The target was an SCP2 domain-containing protein from Deinococcus, possibly one domain of it: MEARKTATQFRGLLQRMLQLQTENSDGNNSQRSLLRAQAVVAFVHHEPELTLVLSGRGSSVEVNWELPPTPPDLIFELPTAEIAHRFWLGELNVMAAITSGQIRMRGNLLKAIALLPSAAGSQAAYRQAVLEESEPGEGAPLV

The starting design was a 64-residue minibinder: NKKKKRRKKERKRAMRAFDALMKIFKKELKKLYKNDKVTKEEYKDVMKMFKQYRESFKAKLEKQ

This is the structural model for those sequences.
């Protein structure tokens, strides 16, 4: 069993992933898809409690850590640390997870589909962020 | 035996639920393509991804 990260630690990991996406052409593909779709997507994690909101409504992707007053177009609910980790690594079959109830997706399906072509960039960036954070092992938390 | 038959029945149900969702996703992708919201290349890439998702899911169900 992987040790559960604190919200501060997990936020740091996701912030690093997002930074790497802006530095990587694959990450630019993910952000371009958000901007093209004018999509606001929320990722609601429960282990730890942490909400990431990405908005493509402006000229660049905006990052927020709480739900906006206006509802997002699309919300992914990621109930466990293991599911969240596999989701961001790109090791979770999202359709299988939705089918089996492992994750919940709510909102505008057209926007969900519009984002799929660019998922690979997010995987690479998250994987790199995880490697930078951890020594050999499963991503130990920072003190 | 009874346990083996129950597992096979559960796998068939899971596969049908997955295929129902896949059909919906494909329908929405076709709408995006028809309305010029995704390119032809993006459409092909996503269709390939859907195929890979289905193959992976089926394989995992058969492994237990």

The site was a mostly helical, hydrophobic surface running from target Met95, Ala96 and Ile98 across Met105 to Leu109, Leu110, Ile113, Ala114, Leu116 and Pro117, bordered by polar Arg36 and Asn93. The binder laid two helices against it. Every structure and outcome here was computed, with no binding measurement behind it.

Round 1 combined F18N and E42F, and estimated affinity fell far below that of the starting design. Binder Phe18 had rested on target Met95 and Ala96, while binder Glu42 had formed a salt bridge with target Arg36. The variant had no reliable pose, and either replacement could have been responsible.

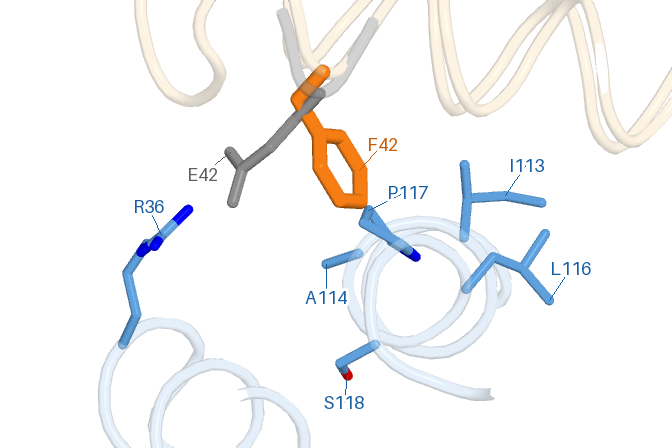
E42F overlaid on the earlier pose, with the old side chain gray, the new one orange, and target residues including Arg36 and Pro117 blue. Here and below, any dashes link polar atoms that lie close in one sampled model; the description keeps to bonds found in a majority of the models.

With Y53F in round 2, the binder was predicted to hold the target far less firmly. Binder Tyr53 had lain against target Asn93 and Met95, its backbone hydrogen-bonded to Asn93. Removing just the hydroxyl left the docking uncertain, suggesting that a polar group mattered here, although the original contacts did not show why.

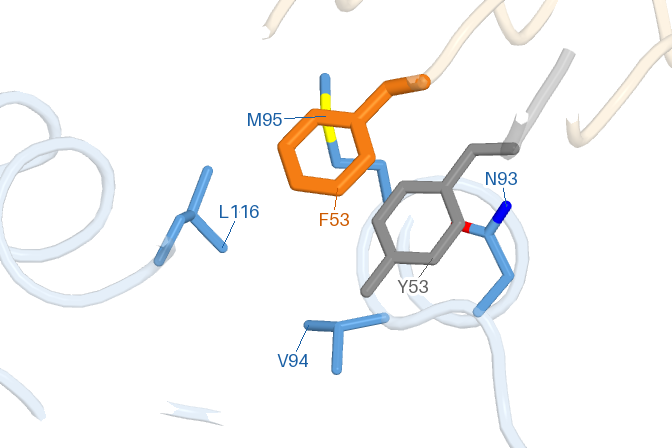
Y53F beside target Asn93, Val94 and Met95.

Round 3, L21M with L29E, registered as a large predicted loss, with no convincing complex. Binder Leu21 had touched target Met95 and Ile98, and binder Leu29 had touched target Ile113. Placing a carboxylate against isoleucine was plausibly costly, but the methionine's share could not be separated.

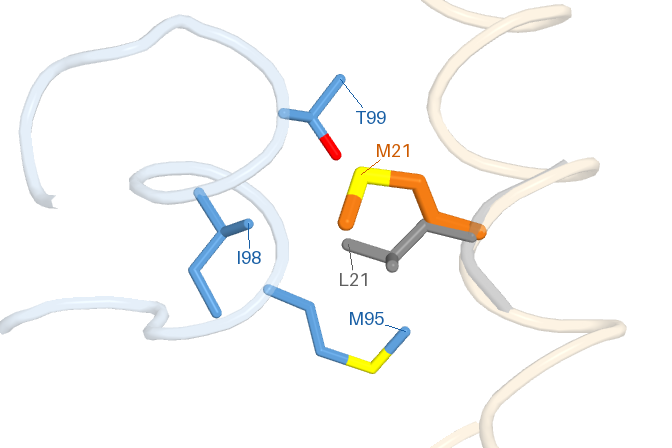
L21M overlaid on the earlier pose near target Met95, Ile98 and Thr99.

In round 4, the estimated affinity of E42S was far below the running best's. Serine is too short and lacks the charge to reproduce binder Glu42's salt bridge to target Arg36, which probably explained why the binder could no longer be placed reliably.

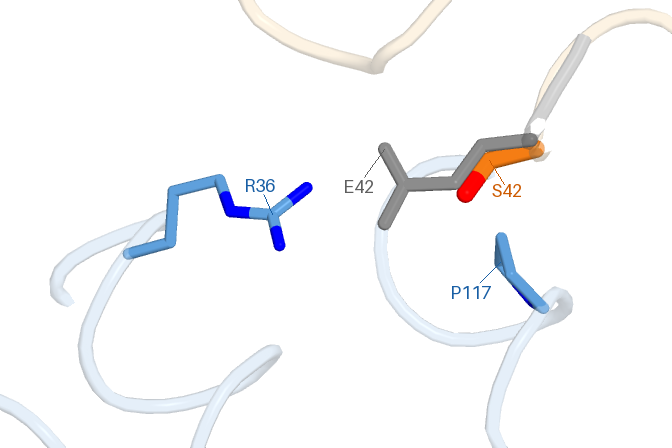
E42S overlaid on the earlier pose near target Arg36 and Pro117.

With Y53Q in round 5, the modelled hold became far firmer, making this the running best. Binder Gln53 kept tyrosine's contacts with target Asn93 and Met95 and added a hydrogen bond to the Met95 backbone. A flexible amide apparently satisfied a polar group that neither aromatic side chain could.

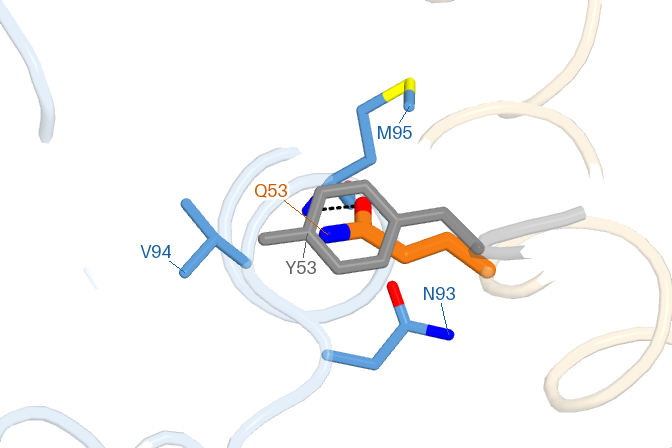
Y53Q beside target Asn93, Val94 and Met95.

Round 6 paired F18Y with L32D and brought a steep predicted loss, leaving no dependable pose. Binder Phe18, over target Met95 and Ala96, acquired a hydroxyl, while binder Leu32, against target Leu110, Ile113 and Ala114, became charged. Aspartate seemed the harsher change for so greasy a surface, though neither was tested alone.

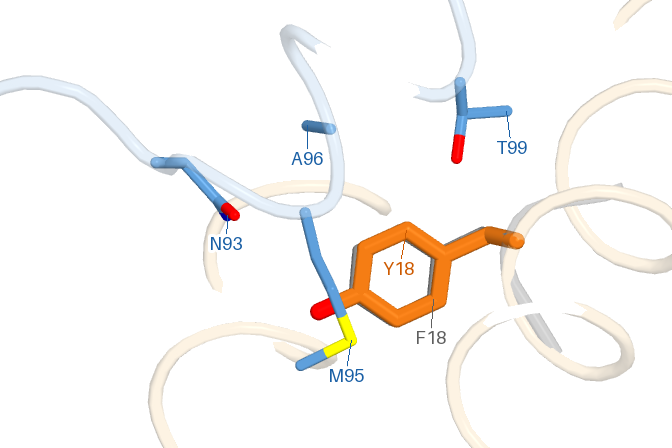
F18Y overlaid on the earlier pose near target Met95 and Ala96.

In round 7, A17K had a higher estimated affinity than the running best and was carried forward alongside Y53Q. Both alanine and lysine only grazed target Thr99, so the contacts offered no clear explanation.

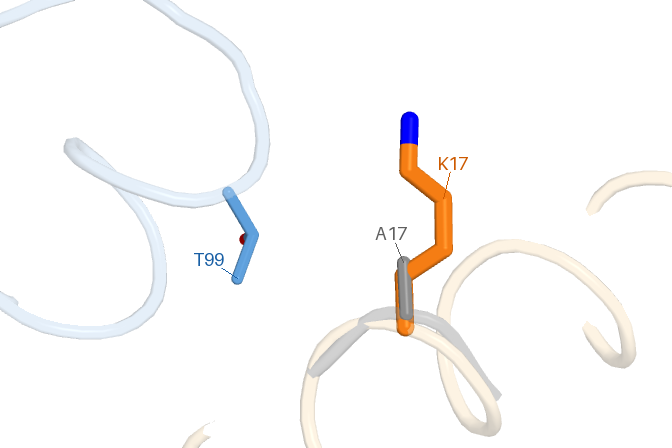
A17K beside target Thr99.

With E42M in round 8, the binder was expected to hold far less firmly, and its placement became uncertain. Methionine offered length and a hydrophobic surface for target Pro117 but no charge for Arg36, pointing again to the salt bridge.

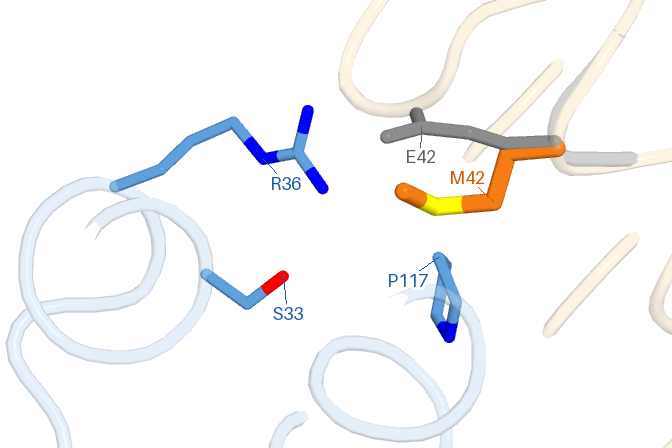
E42M overlaid on the earlier pose near target Arg36 and Pro117.

Round 9, M49F, came out as a large predicted loss. Binder Met49 had by then only brushed target Leu116, whereas phenylalanine reached Met95, Leu116 and Pro117, and binder Gln53 gained a hydrogen bond to the target Val94 backbone. However, binder Leu21 lost target Met95, and binder Leu32 lost target Ile113 and Ala114. The ring may have levered the first helix away.

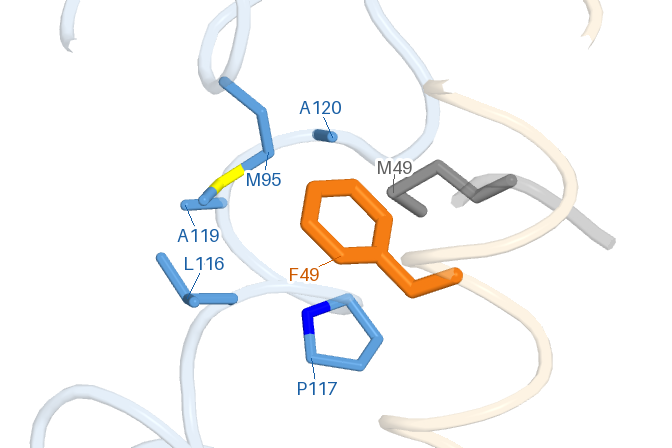
M49F among target Met95, Leu116 and Pro117.

Round 10 combined E28A and V38I, whose estimated affinity exceeded the running best's, and both were kept. Binder Ala28 still touched target Leu109 and Ile113 but gave up glutamate's contact with Leu110. In the binder's loop, Val38 had skimmed target Arg36 and Pro117, and Ile38 skimmed only Arg36. Removing a charge from a hydrophobic patch may have helped, but neither replacement was isolated.

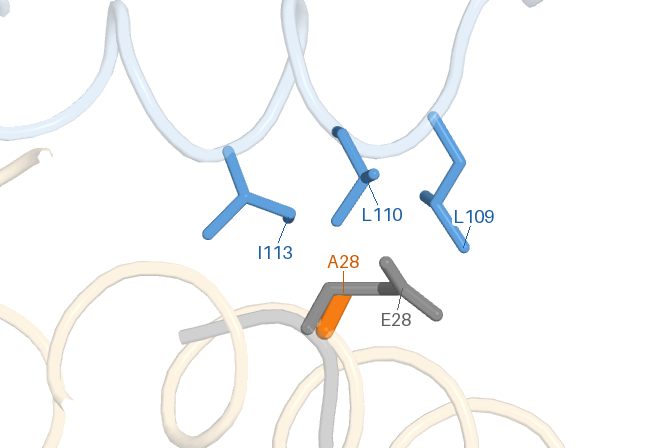
E28A beside target Leu109, Leu110 and Ile113.

With K2M in round 11, the predicted hold was about as firm, and the running best stood. Neither side chain engaged the target steadily, and a new contact between binder Leu21 and target Thr99 brought no evident benefit.

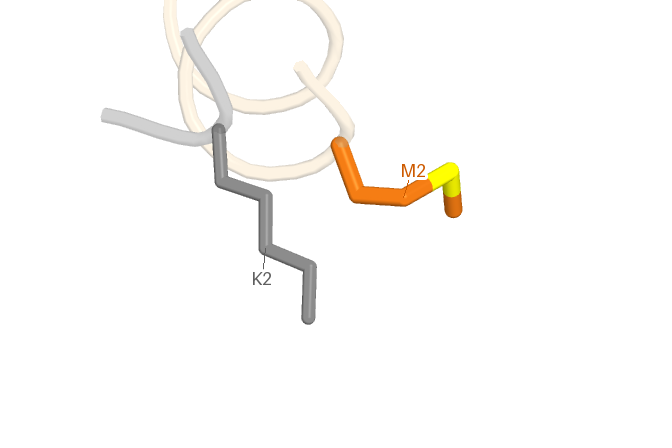
K2M, with no target residue close enough to draw.

Round 12, L32V with S56D, was predicted to be roughly neutral and was not kept. Binder Val32 preserved leucine's contacts with target Leu110, Ile113 and Ala114, so a smaller aliphatic residue seemed adequate. Binder Asp56, like serine, only grazed target Asn93. Elsewhere, binder Ile38 gained target Pro117 and binder Ala28 lost target Ile113.

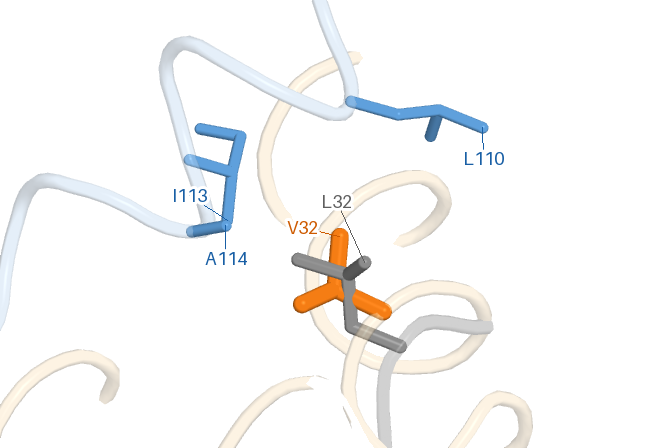
L32V against target Leu110, Ile113 and Ala114.

In round 13, K37L had an estimated affinity close to the running best's and was set aside. This binder loop residue hydrogen-bonded to target Arg36 through its backbone, which leucine did just as lysine had.

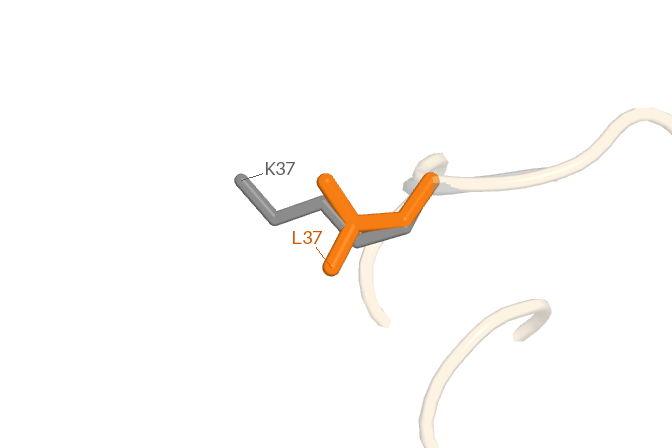
K37L, with no target residue close enough to draw.

With M22L in round 14, the modelled hold was essentially unchanged, so methionine stayed. Either hydrophobic side chain could lie against target Met95. Nearby, target Thr99 exchanged its contact with binder Lys17 for one with binder Leu21.

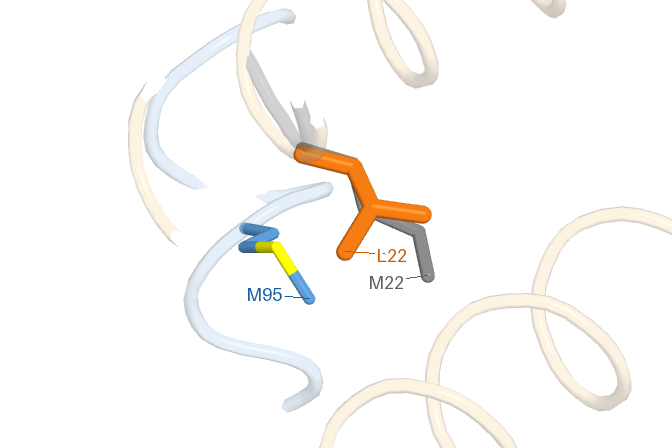
M22L beside target Met95.

Round 15, N1S, made no appreciable predicted difference and was dropped. The binder's first residue had no lasting contact with the target in either form.

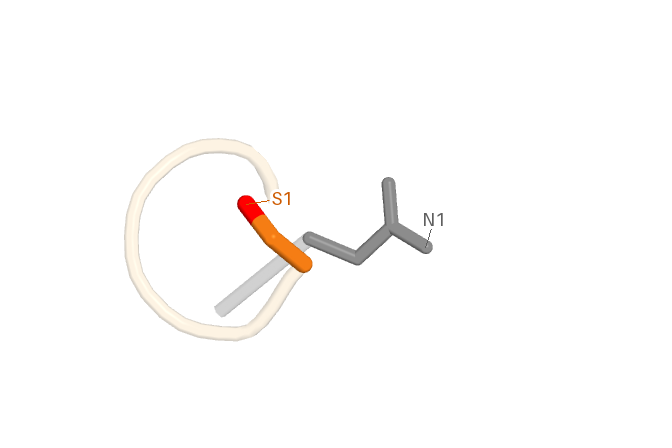
N1S, with no target residue close enough to draw.

Round 16 joined L21D and E42Q, and estimated affinity fell far below the running best's, with no trustworthy pose. Aspartate put a charge where binder Leu21 had met target Met95 and Ile98, while glutamine removed the charge facing target Arg36. Either could have sufficed.

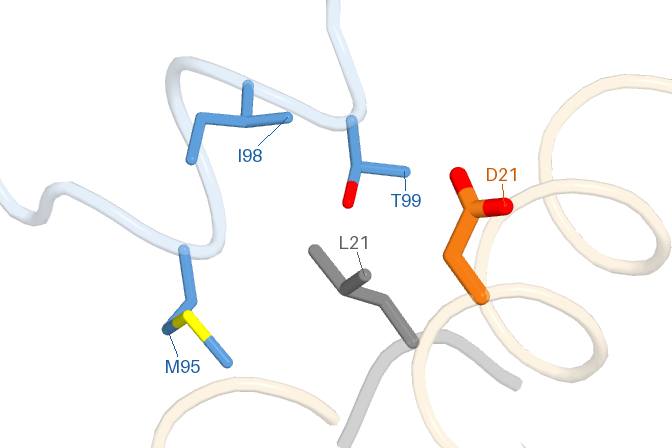
L21D near target Met95, Ile98 and Thr99.

With F25D in round 17, the binder was predicted to hold far less firmly and had no well-defined placement. Binder Phe25 had spanned target Met95, Met105, Leu109 and Ile113. A short, charged side chain presumably left this hydrophobic centre uncovered and was itself costly to bury.

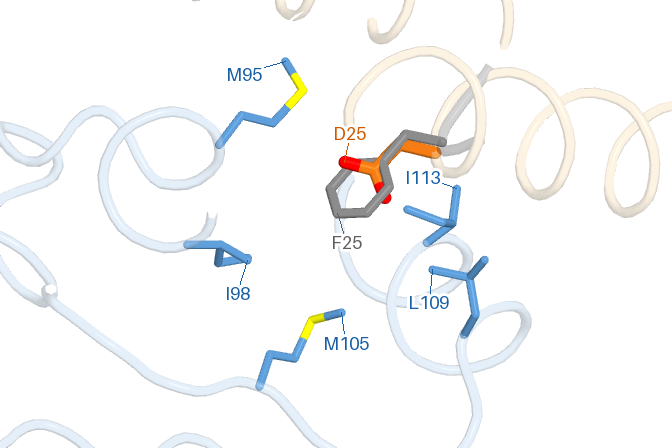
F25D overlaid on the earlier pose near target Met95, Met105, Leu109 and Ile113.

Round 18, K3T, left predicted affinity about level and was not adopted. Like its neighbours at the binder's N terminus, this position made no steady contact with the target.

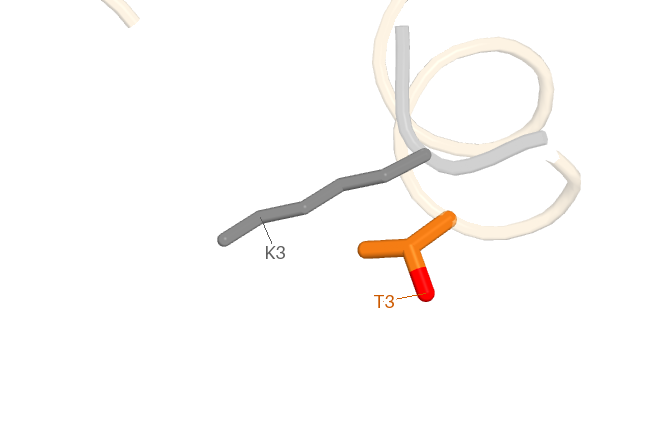
K3T, with no target residue close enough to draw.

In round 19, A28M with L32F had an estimated affinity far below the running best's. Binder Met28 added a contact with target Leu110, but binder Phe32 lost target Ile113, and binder Lys31 lost Leu110. Further away, binder Met49 gained target Leu116, while binder Gln53 lost both its packing and its hydrogen bond with target Met95. The combined bulk may have shifted the whole binder.

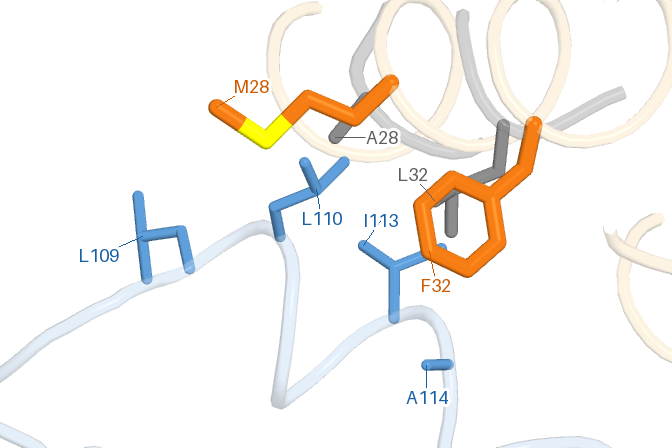
A28M and L32F against target Leu109, Leu110, Ile113 and Ala114.

The best design overall was the one from round 10, carrying A17K, E28A, V38I and Y53Q. It had a confidently modelled interface and was predicted to bind far better than the start: NKKKKRRKKERKRAMRKFDALMKIFKKALKKLYKNDKITKEEYKDVMKMFKQQRESFKAKLEKQ

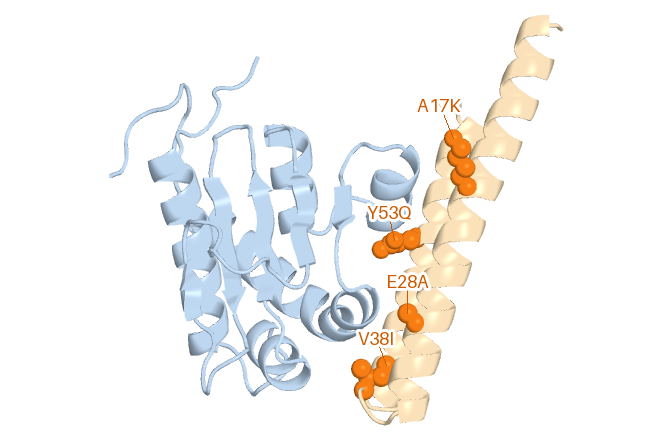
The final complex, with the target pale blue, the binder pale orange and the side chains that differ from the start as orange spheres.

For this target, the predictions favor a closely fitted hydrophobic face with polar anchors at its edges. At the centre, they favor a large nonpolar residue such as binder Phe25, with Phe18, Leu21, Met22 and Phe50 around target Met95, Leu29 and Leu32 over target Ile113, and Val46 against target Leu116 and Pro117. Leucine served equally at binder position 22, as did valine at 32 in a paired change. At the edges, they favor binder Glu42 opposite target Arg36, since every variant lacking it fared far worse, and binder Gln53 bonding to the target Met95 backbone. Lys17 and the Ala28 and Ile38 pair were also favored, for less certain reasons, while the side chains at binder positions 1 to 3 and 37 mattered little.

The predictions argue against acidic residues on the binder's hydrophobic face, most clearly at position 25 and, from paired replacements only, at 21, 29 and 32. They also disfavor phenylalanine at 53 and extra bulk at 49, or at 28 and 32 together, where new local contacts came at the expense of established ones.